# Tuning a minibinder against a plant BTB domain protein

The starting design is a 73-residue minibinder that lays its first strand alongside a strand of its target, a BTB domain-containing protein from Poales, while its loops reach toward nearby target helices. All structures here are computer models, and every effect on binding is predicted from them rather than measured.

Target sequence: MAEFFAHMREASAQRIMIEDMEAAVFKAMLHFIYTDTVPELDLELEAVETMAQHLLVAGDRYGLDRLKVICEGTLSGGINIDTVATTLALAEQHNCSHLKAKCVEFIISTPAILDAVVATEGYKHLETSCPAVLTSIVLSMRGRN

Starting binder: SNSLSLFRVSYIGSIPDPERAAEILRERYRGKGVSVSLRFRDGEWILTMNALVPKSEREEVVEDLISIARPPQ

A model of the two together, with the target as the first chain:
Amino acid sequence: MAEFFAHMREASAQRIMIEDMEAAVFKAMLHFIYTDTVPELDLELEAVETMAQHLLVAGDRYGLDRLKVICEGTLSGGINIDTVATTLALAEQHNCSHLKAKCVEFIISTPAILDAVVATEGYKHLETSCPAVLTSIVLSMRGRN
Amino acid sequence: SNSLSLFRVSYIGSIPDPERAAEILRERYRGKGVSVSLRFRDGEWILTMNALVPKSEREEVVEDLISIARPPQ
Repeated sequence: MAEFFAHMREASAQRIMIEDMEAAVFKAMLHFIYTDTVPELDLELEAVETMAQHLLVAGDRYGLDRLKVICEGTLSGGINIDTVATTLALAEQHNCSHLKAKCVEFIISTPAILDAVVATEGYKHLETSCPAVLTSIVLSMRGRN
Repeated sequence: SNSLSLFRVSYIGSIPDPERAAEILRERYRGKGVSVSLRFRDGEWILTMNALVPKSEREEVVEDLISIARPPQ
């Protein structure tokens, strides 16, 4: 619940607000329901990958299968070192087999990429939460040679 | 369980160095679906973070937000 501490006595007393869903994610979902489009994912912004991750989670939760497919496509095209481990965890959680395969292919593509991904905070979560995914990575590496 | 979920939280108040606070949050949650925005409204800063975190980590996220927005020293 909302919690206010002794800091409320200052002229600019601090407050914490927790919300169930980001307004931008909700707006994009509503727009999709009415139009079958997600113009937010067509922007040339760094935040597109993050928005696609958020919409994948929201879309799967609310049964919006076409939105989920759109988000999988966007994420497949935007795979990068910083986000791939979190995207892979989401692909496992939400049964996105093609996206999962794309993430694994990227992670094992070179030793330098593998080393960089292993150092990310997203990979730390992957190690603790998704042991089946780690097996997929190992098996994919063996199949390369 | 350990499933990642969307978490949106805002700090509203005085922030001595808003841009630095935002950058520290982006780095700490880098790769976890993080987005951070700053707004200034009615004499106060609004520092908002969205991230993909397990529900068990939500209290830690709130503590990080507060300490980064207004460091004790």

Binder residues Arg8, Ser10 and Ile12 form backbone hydrogen bonds with target Glu19, Met17 and Arg15. Around this seam, the binder's Phe7 and Val9 cover target Ile18, and its Tyr11, Val62 and Ile66 gather on target Ile16. Over on the target's helices, binder Leu4 meets Leu90 and His125.

## Round 1: p.Lys32Leu

This loop mutation is predicted to improve binding greatly. The binder's lysine rests against target Glu121, and leucine keeps that contact while also reaching target His125. Elsewhere, binder Leu52 settles against target Thr86 and Leu90, and binder Glu57 gains a hydrogen bond to target His125.

Lysine beside glutamate looks attractive, but the model shows no salt bridge between them. Removing a charge that is costly to shield from water may be the benefit. Leu32 is carried forward.

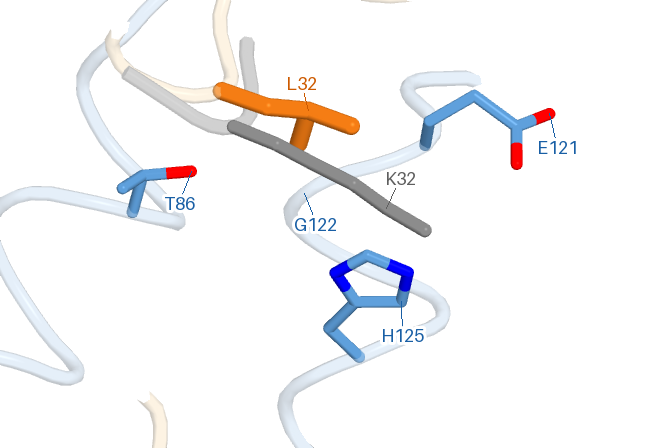
The p.Lys32Leu site, with the old side chain in gray, the new one in orange, and target Thr86, Glu121, Gly122 and His125 in blue. These views use one predicted model apiece and draw its polar contacts as dashes; the description keeps to bonds found in a majority of the models.

## Round 2: p.Gly33Ala

Predicted binding is sharply reduced. The backbone of binder Gly33 hydrogen-bonds to target His54, whereas the alanine variant cannot be placed reliably on the target. The loop may need a backbone shape that glycine adopts easily, or may lack room for a methyl group. Glycine stays.

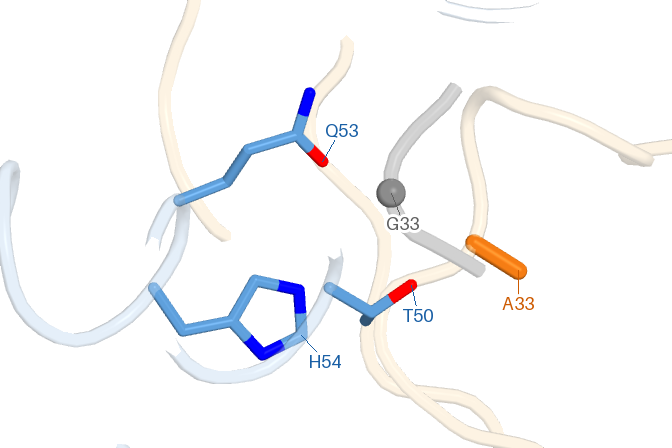
The p.Gly33Ala variant laid onto the earlier pose, beside target Thr50, Gln53 and His54.

## Round 3: p.Val9Met

Methionine leaves predicted binding essentially unchanged. Valine, in the binder's first strand, sits against target Ile18, while the longer, more flexible methionine only grazes the target from Ile16 to Glu19. The extra reach seems to buy nothing, and the best design so far keeps valine.

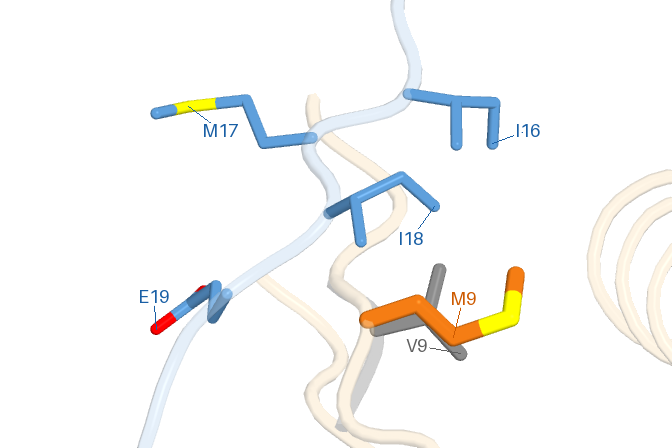
A view of p.Val9Met with target Ile16, Met17, Ile18 and Glu19.

## Round 4: p.Leu6Ala

Trimming this first-strand side chain is predicted to be advantageous. Leucine presses against target His54, which alanine merely brushes. The binder's Ser10 and Arg30 gain packing against target Glu19 and Asp82, respectively, although its Leu52 loses touch with target Thr86 and Leu90.

A smaller residue may let the surrounding surfaces fit together more comfortably. Ala6 joins Leu32 in the best design so far.

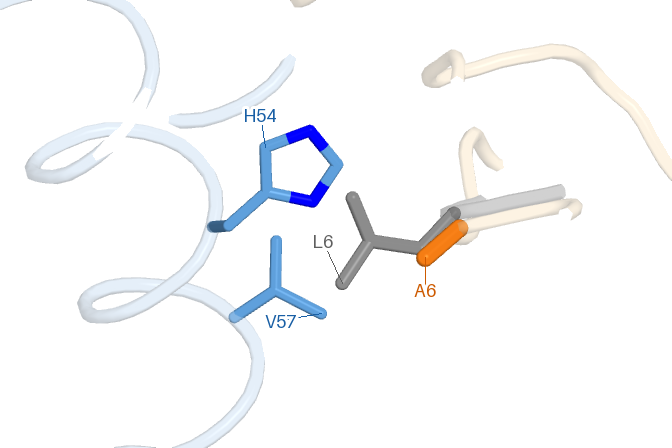
The p.Leu6Ala site next to target His54 and Val57.

## Round 5: p.Leu65Asn

This mutation in the binder's second helix is predicted to be highly damaging. Leucine has only a glancing contact with target Ile16, and asparagine has no consistent target partner. The binder shifts, with its Leu4 losing target Leu90 and Gln93 and its Arg58 gaining a salt bridge to target Asp20.

Leu65 may mainly support the binder's own fold, a job ill suited to polar asparagine. The mutation is dropped.

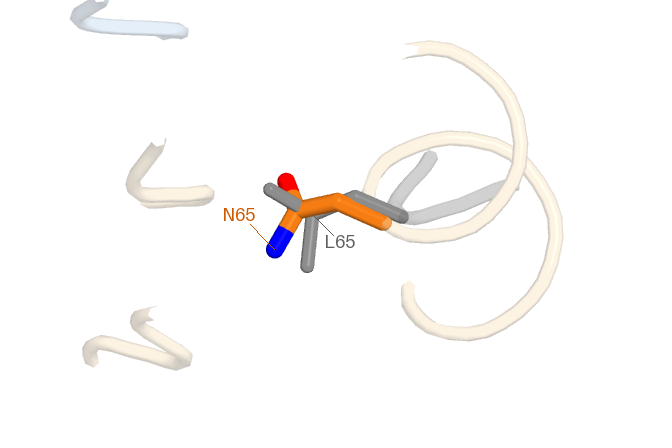
The p.Leu65Asn site, with the old binder laid onto the new pose.

## Round 6: p.Arg30Tyr

Tyrosine in this loop is predicted to impair binding. Both side chains lie against target Asp82, but arginine's salt bridge gives way to a hydrogen bond. A neutral partner probably complements the aspartate less well, and Arg30 is retained.

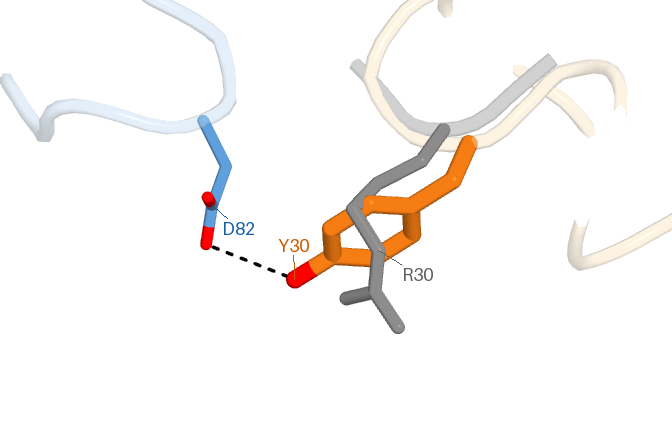
A close-up of p.Arg30Tyr and target Asp82.

## Round 7: p.Val53Asn

Predicted binding falls steeply. Valine, in the binder's third strand, lightly touches target His125, while asparagine finds no lasting contact. Farther off, binder Ser10 loses its hydrogen bond and packing with target Glu19, and binder Val62 leaves target Ile16.

Branched valine suits strands much better than asparagine does, so the cost may lie in the binder's shape. Valine remains.

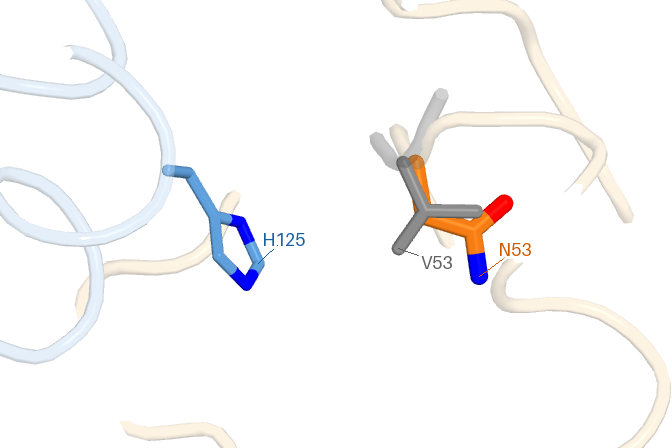
The p.Val53Asn mutation beside target His125.

## Round 8: p.Ala6Phe

An aromatic ring here is predicted to impair binding severely. Where alanine skims target His54, phenylalanine lies against target Gln53, His54 and Val57. Meanwhile, binder Leu4 loses target Leu90, and binder Val9 loses target Ile18.

The ring may act as a wedge, making local contacts at the expense of the wider fit. Ala6 stays.

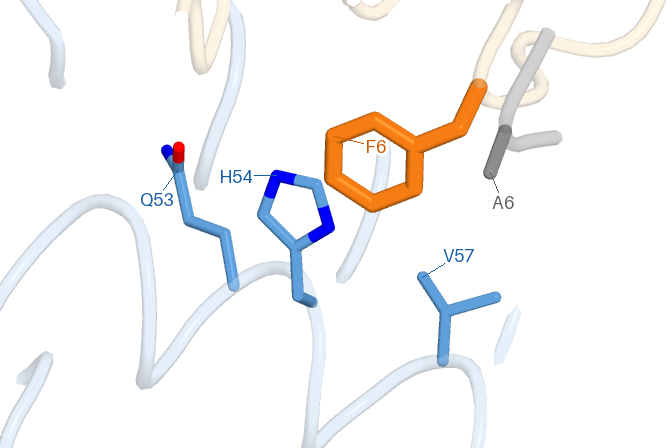
The p.Ala6Phe site with target Gln53, His54 and Val57.

## Round 9: p.Ile12Val

The shorter side chain is predicted to be tolerated, with no clear gain or loss. Valine keeps the backbone hydrogen bond and packing with target Arg15 but gives up isoleucine's contact with target Met17, suggesting that this contact is dispensable. The best design so far keeps isoleucine.

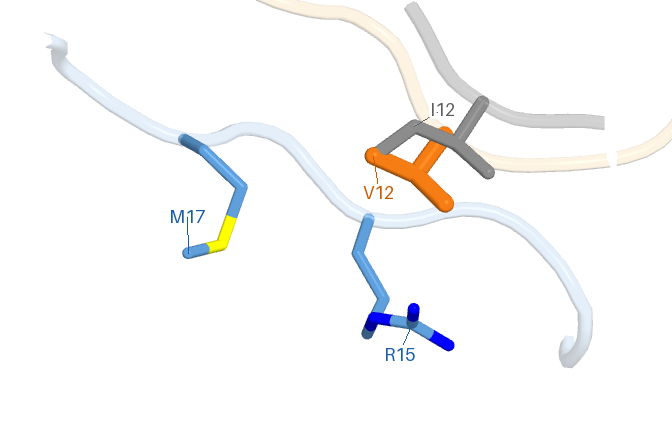
A view of p.Ile12Val alongside target Arg15 and Met17.

## Round 10: p.Leu32Lys

Restoring the original lysine greatly reduces predicted binding. Leucine lies against target Glu121 and His125, but with lysine the model finds no dependable arrangement of the complex. That fits the idea that a long, charged side chain is unwelcome here. Leu32 is kept.

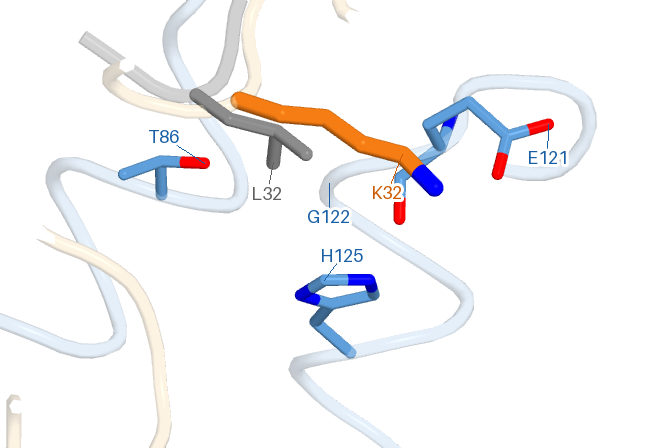
The p.Leu32Lys variant laid onto the earlier pose, near target Thr86, Glu121, Gly122 and His125.

## Round 11: p.Ala6Asn

Asparagine is predicted to be very damaging. It replaces alanine's faint contact with hydrogen bonding to target His54, including its backbone, and packing against target Val57. Hydrogen bonds disappear elsewhere, between binder Ser10 and target Glu19 and between binder Asn50 and target Glu22.

Leucine, phenylalanine and asparagine all trail alanine despite their different chemistry, which points to size as the likely problem. Alanine holds its place.

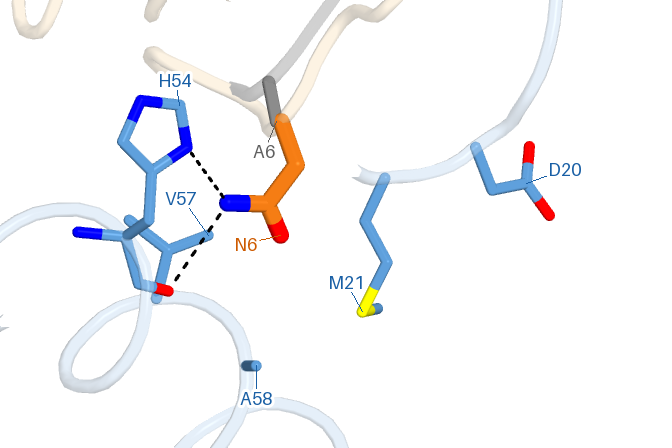
The p.Ala6Asn site among target Asp20, Met21, His54, Val57 and Ala58.

## Round 12: p.Ile66Thr

Predicted binding is improved by this mutation in the second helix. Isoleucine leans on target Ile16, which the smaller, more polar threonine hardly reaches. Elsewhere, the backbone of binder Asn2 gains a hydrogen bond to target Ser129, and binder Leu4 picks up target His125.

Less bulk may let the binder settle differently, though the local contacts do not explain the gain. Thr66 is carried forward with Ala6 and Leu32.

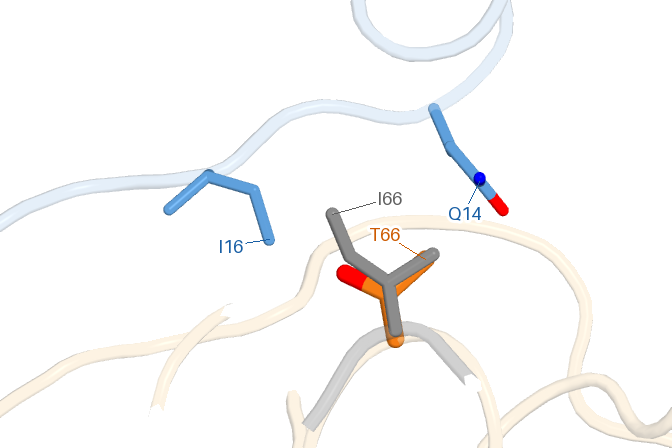
A close-up of p.Ile66Thr with target Gln14 and Ile16.

## Round 13: p.Asn2Arg

Arginine near the binder's N-terminus is predicted to impair binding. It rests against target Ser129 without the backbone hydrogen bond that Asn2 makes there. Binder Leu4 also loses target Ala89, and binder Val53 loses target His125. The longer side chain may unsettle this corner, and Asn2 stays.

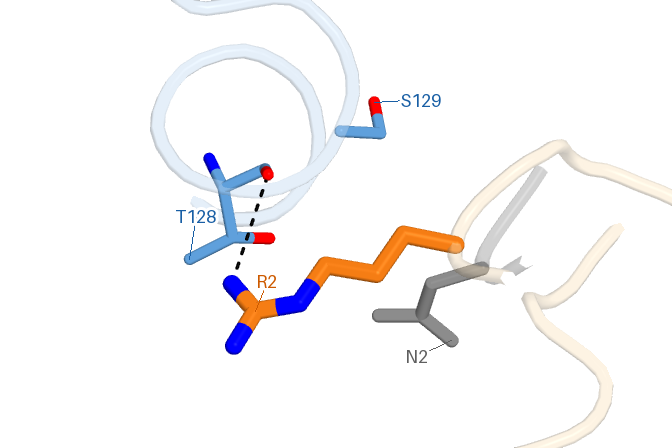
The p.Asn2Arg mutation near target Thr128 and Ser129.

## Round 14: p.Leu32Ala

With alanine, predicted binding is about the same. Leucine's packing against target Glu121 and His125 gives way to light touches on target Gln53, Thr86 and His125. Binder Tyr29 now meets target Glu121, and the backbone hydrogen bond of binder Gly31 moves from target Thr86 to Gln53.

This suggests that the gain in round 1 owes more to removing lysine than to adding leucine's bulk. The best design so far retains leucine.

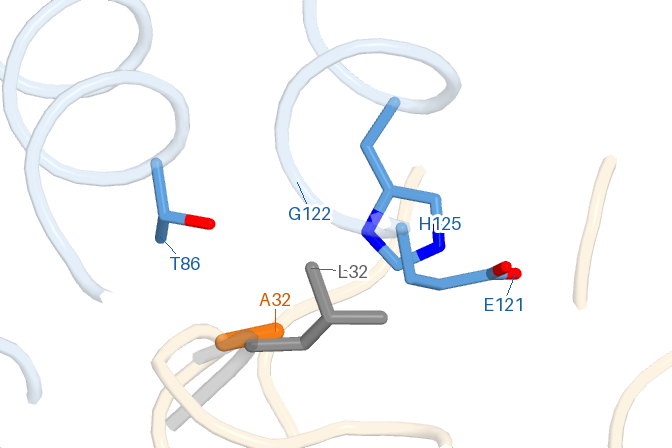
The p.Leu32Ala site with target Thr86, Glu121, Gly122 and His125.

## Round 15: p.Val34Pro

Proline in this loop reduces predicted binding. Both residues only skim target Thr50, but binder Asn2 loses its hydrogen bond to target Ser129, and binder Leu4 loses target His125. Proline's constrained backbone may alter how the loop seats the binder. Valine is kept.

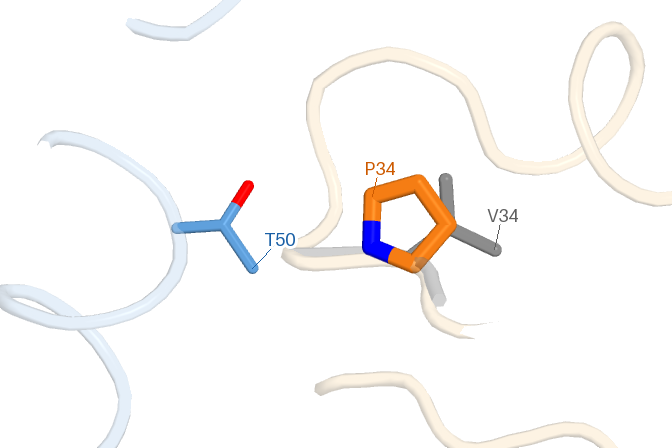
A view of p.Val34Pro beside target Thr50.

## Round 16: p.Leu4Gln

This first-strand mutation is predicted to be damaging. Leucine nestles among target Thr86, Ala89, Leu90 and His125. Glutamine keeps only Ala89 from that group, while preserving the backbone hydrogen bond to target Gln93. It also hydrogen-bonds to target Ser129, but binder Asn2 loses its own bond there.

A polar amide appears to be a poor substitute for leucine on this largely nonpolar patch. Leu4 stays.

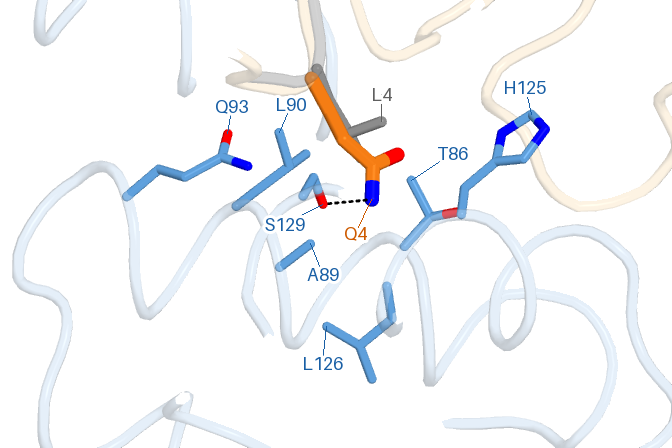
The p.Leu4Gln site among target Thr86, Ala89, Leu90, Gln93, His125, Leu126 and Ser129.

## The resulting design

The best design overall comes from round 12 and combines p.Leu6Ala, p.Lys32Leu and p.Ile66Thr. Its predicted binding is greatly improved over the start, and its interface is modelled with confidence.

Final binder: SNSLSAFRVSYIGSIPDPERAAEILRERYRGLGVSVSLRFRDGEWILTMNALVPKSEREEVVEDLTSIARPPQ

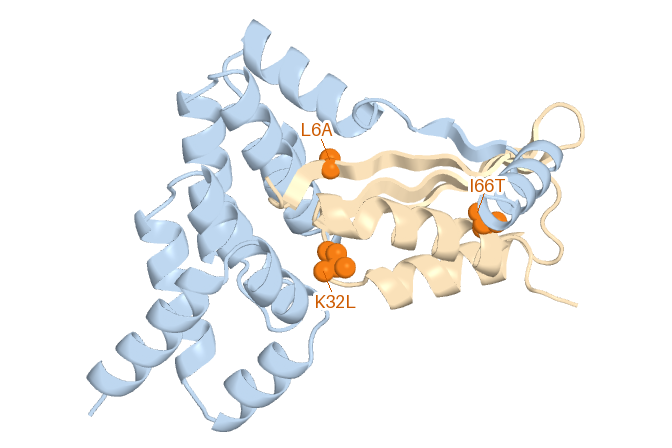
The final complex, with the target in pale blue, the binder in pale orange and the side chains that differ from the start as orange spheres.

## What this target wants from a binder

The predictions favor a binder strand paired with the target through binder positions 8, 10 and 12, with nonpolar or aromatic side chains covering target Ile16 and Ile18. Methionine at binder position 9 and valine at 12 are tolerated. Away from the seam, the models prefer hydrophobic leucine at binder position 4, against target Leu90 and His125, and positively charged arginine at 30, opposite target Asp82.

Other binder positions reward restraint: alanine at 6, glycine at 33, threonine over isoleucine at 66, and uncharged leucine or alanine over lysine at 32. The predictions argue against arginine at 2, proline at 34, and asparagine in place of Val53 or Leu65, which may support the binder's shape. They also discourage enlarging position 6 to reach target His54, where the side chain that touches least fares best.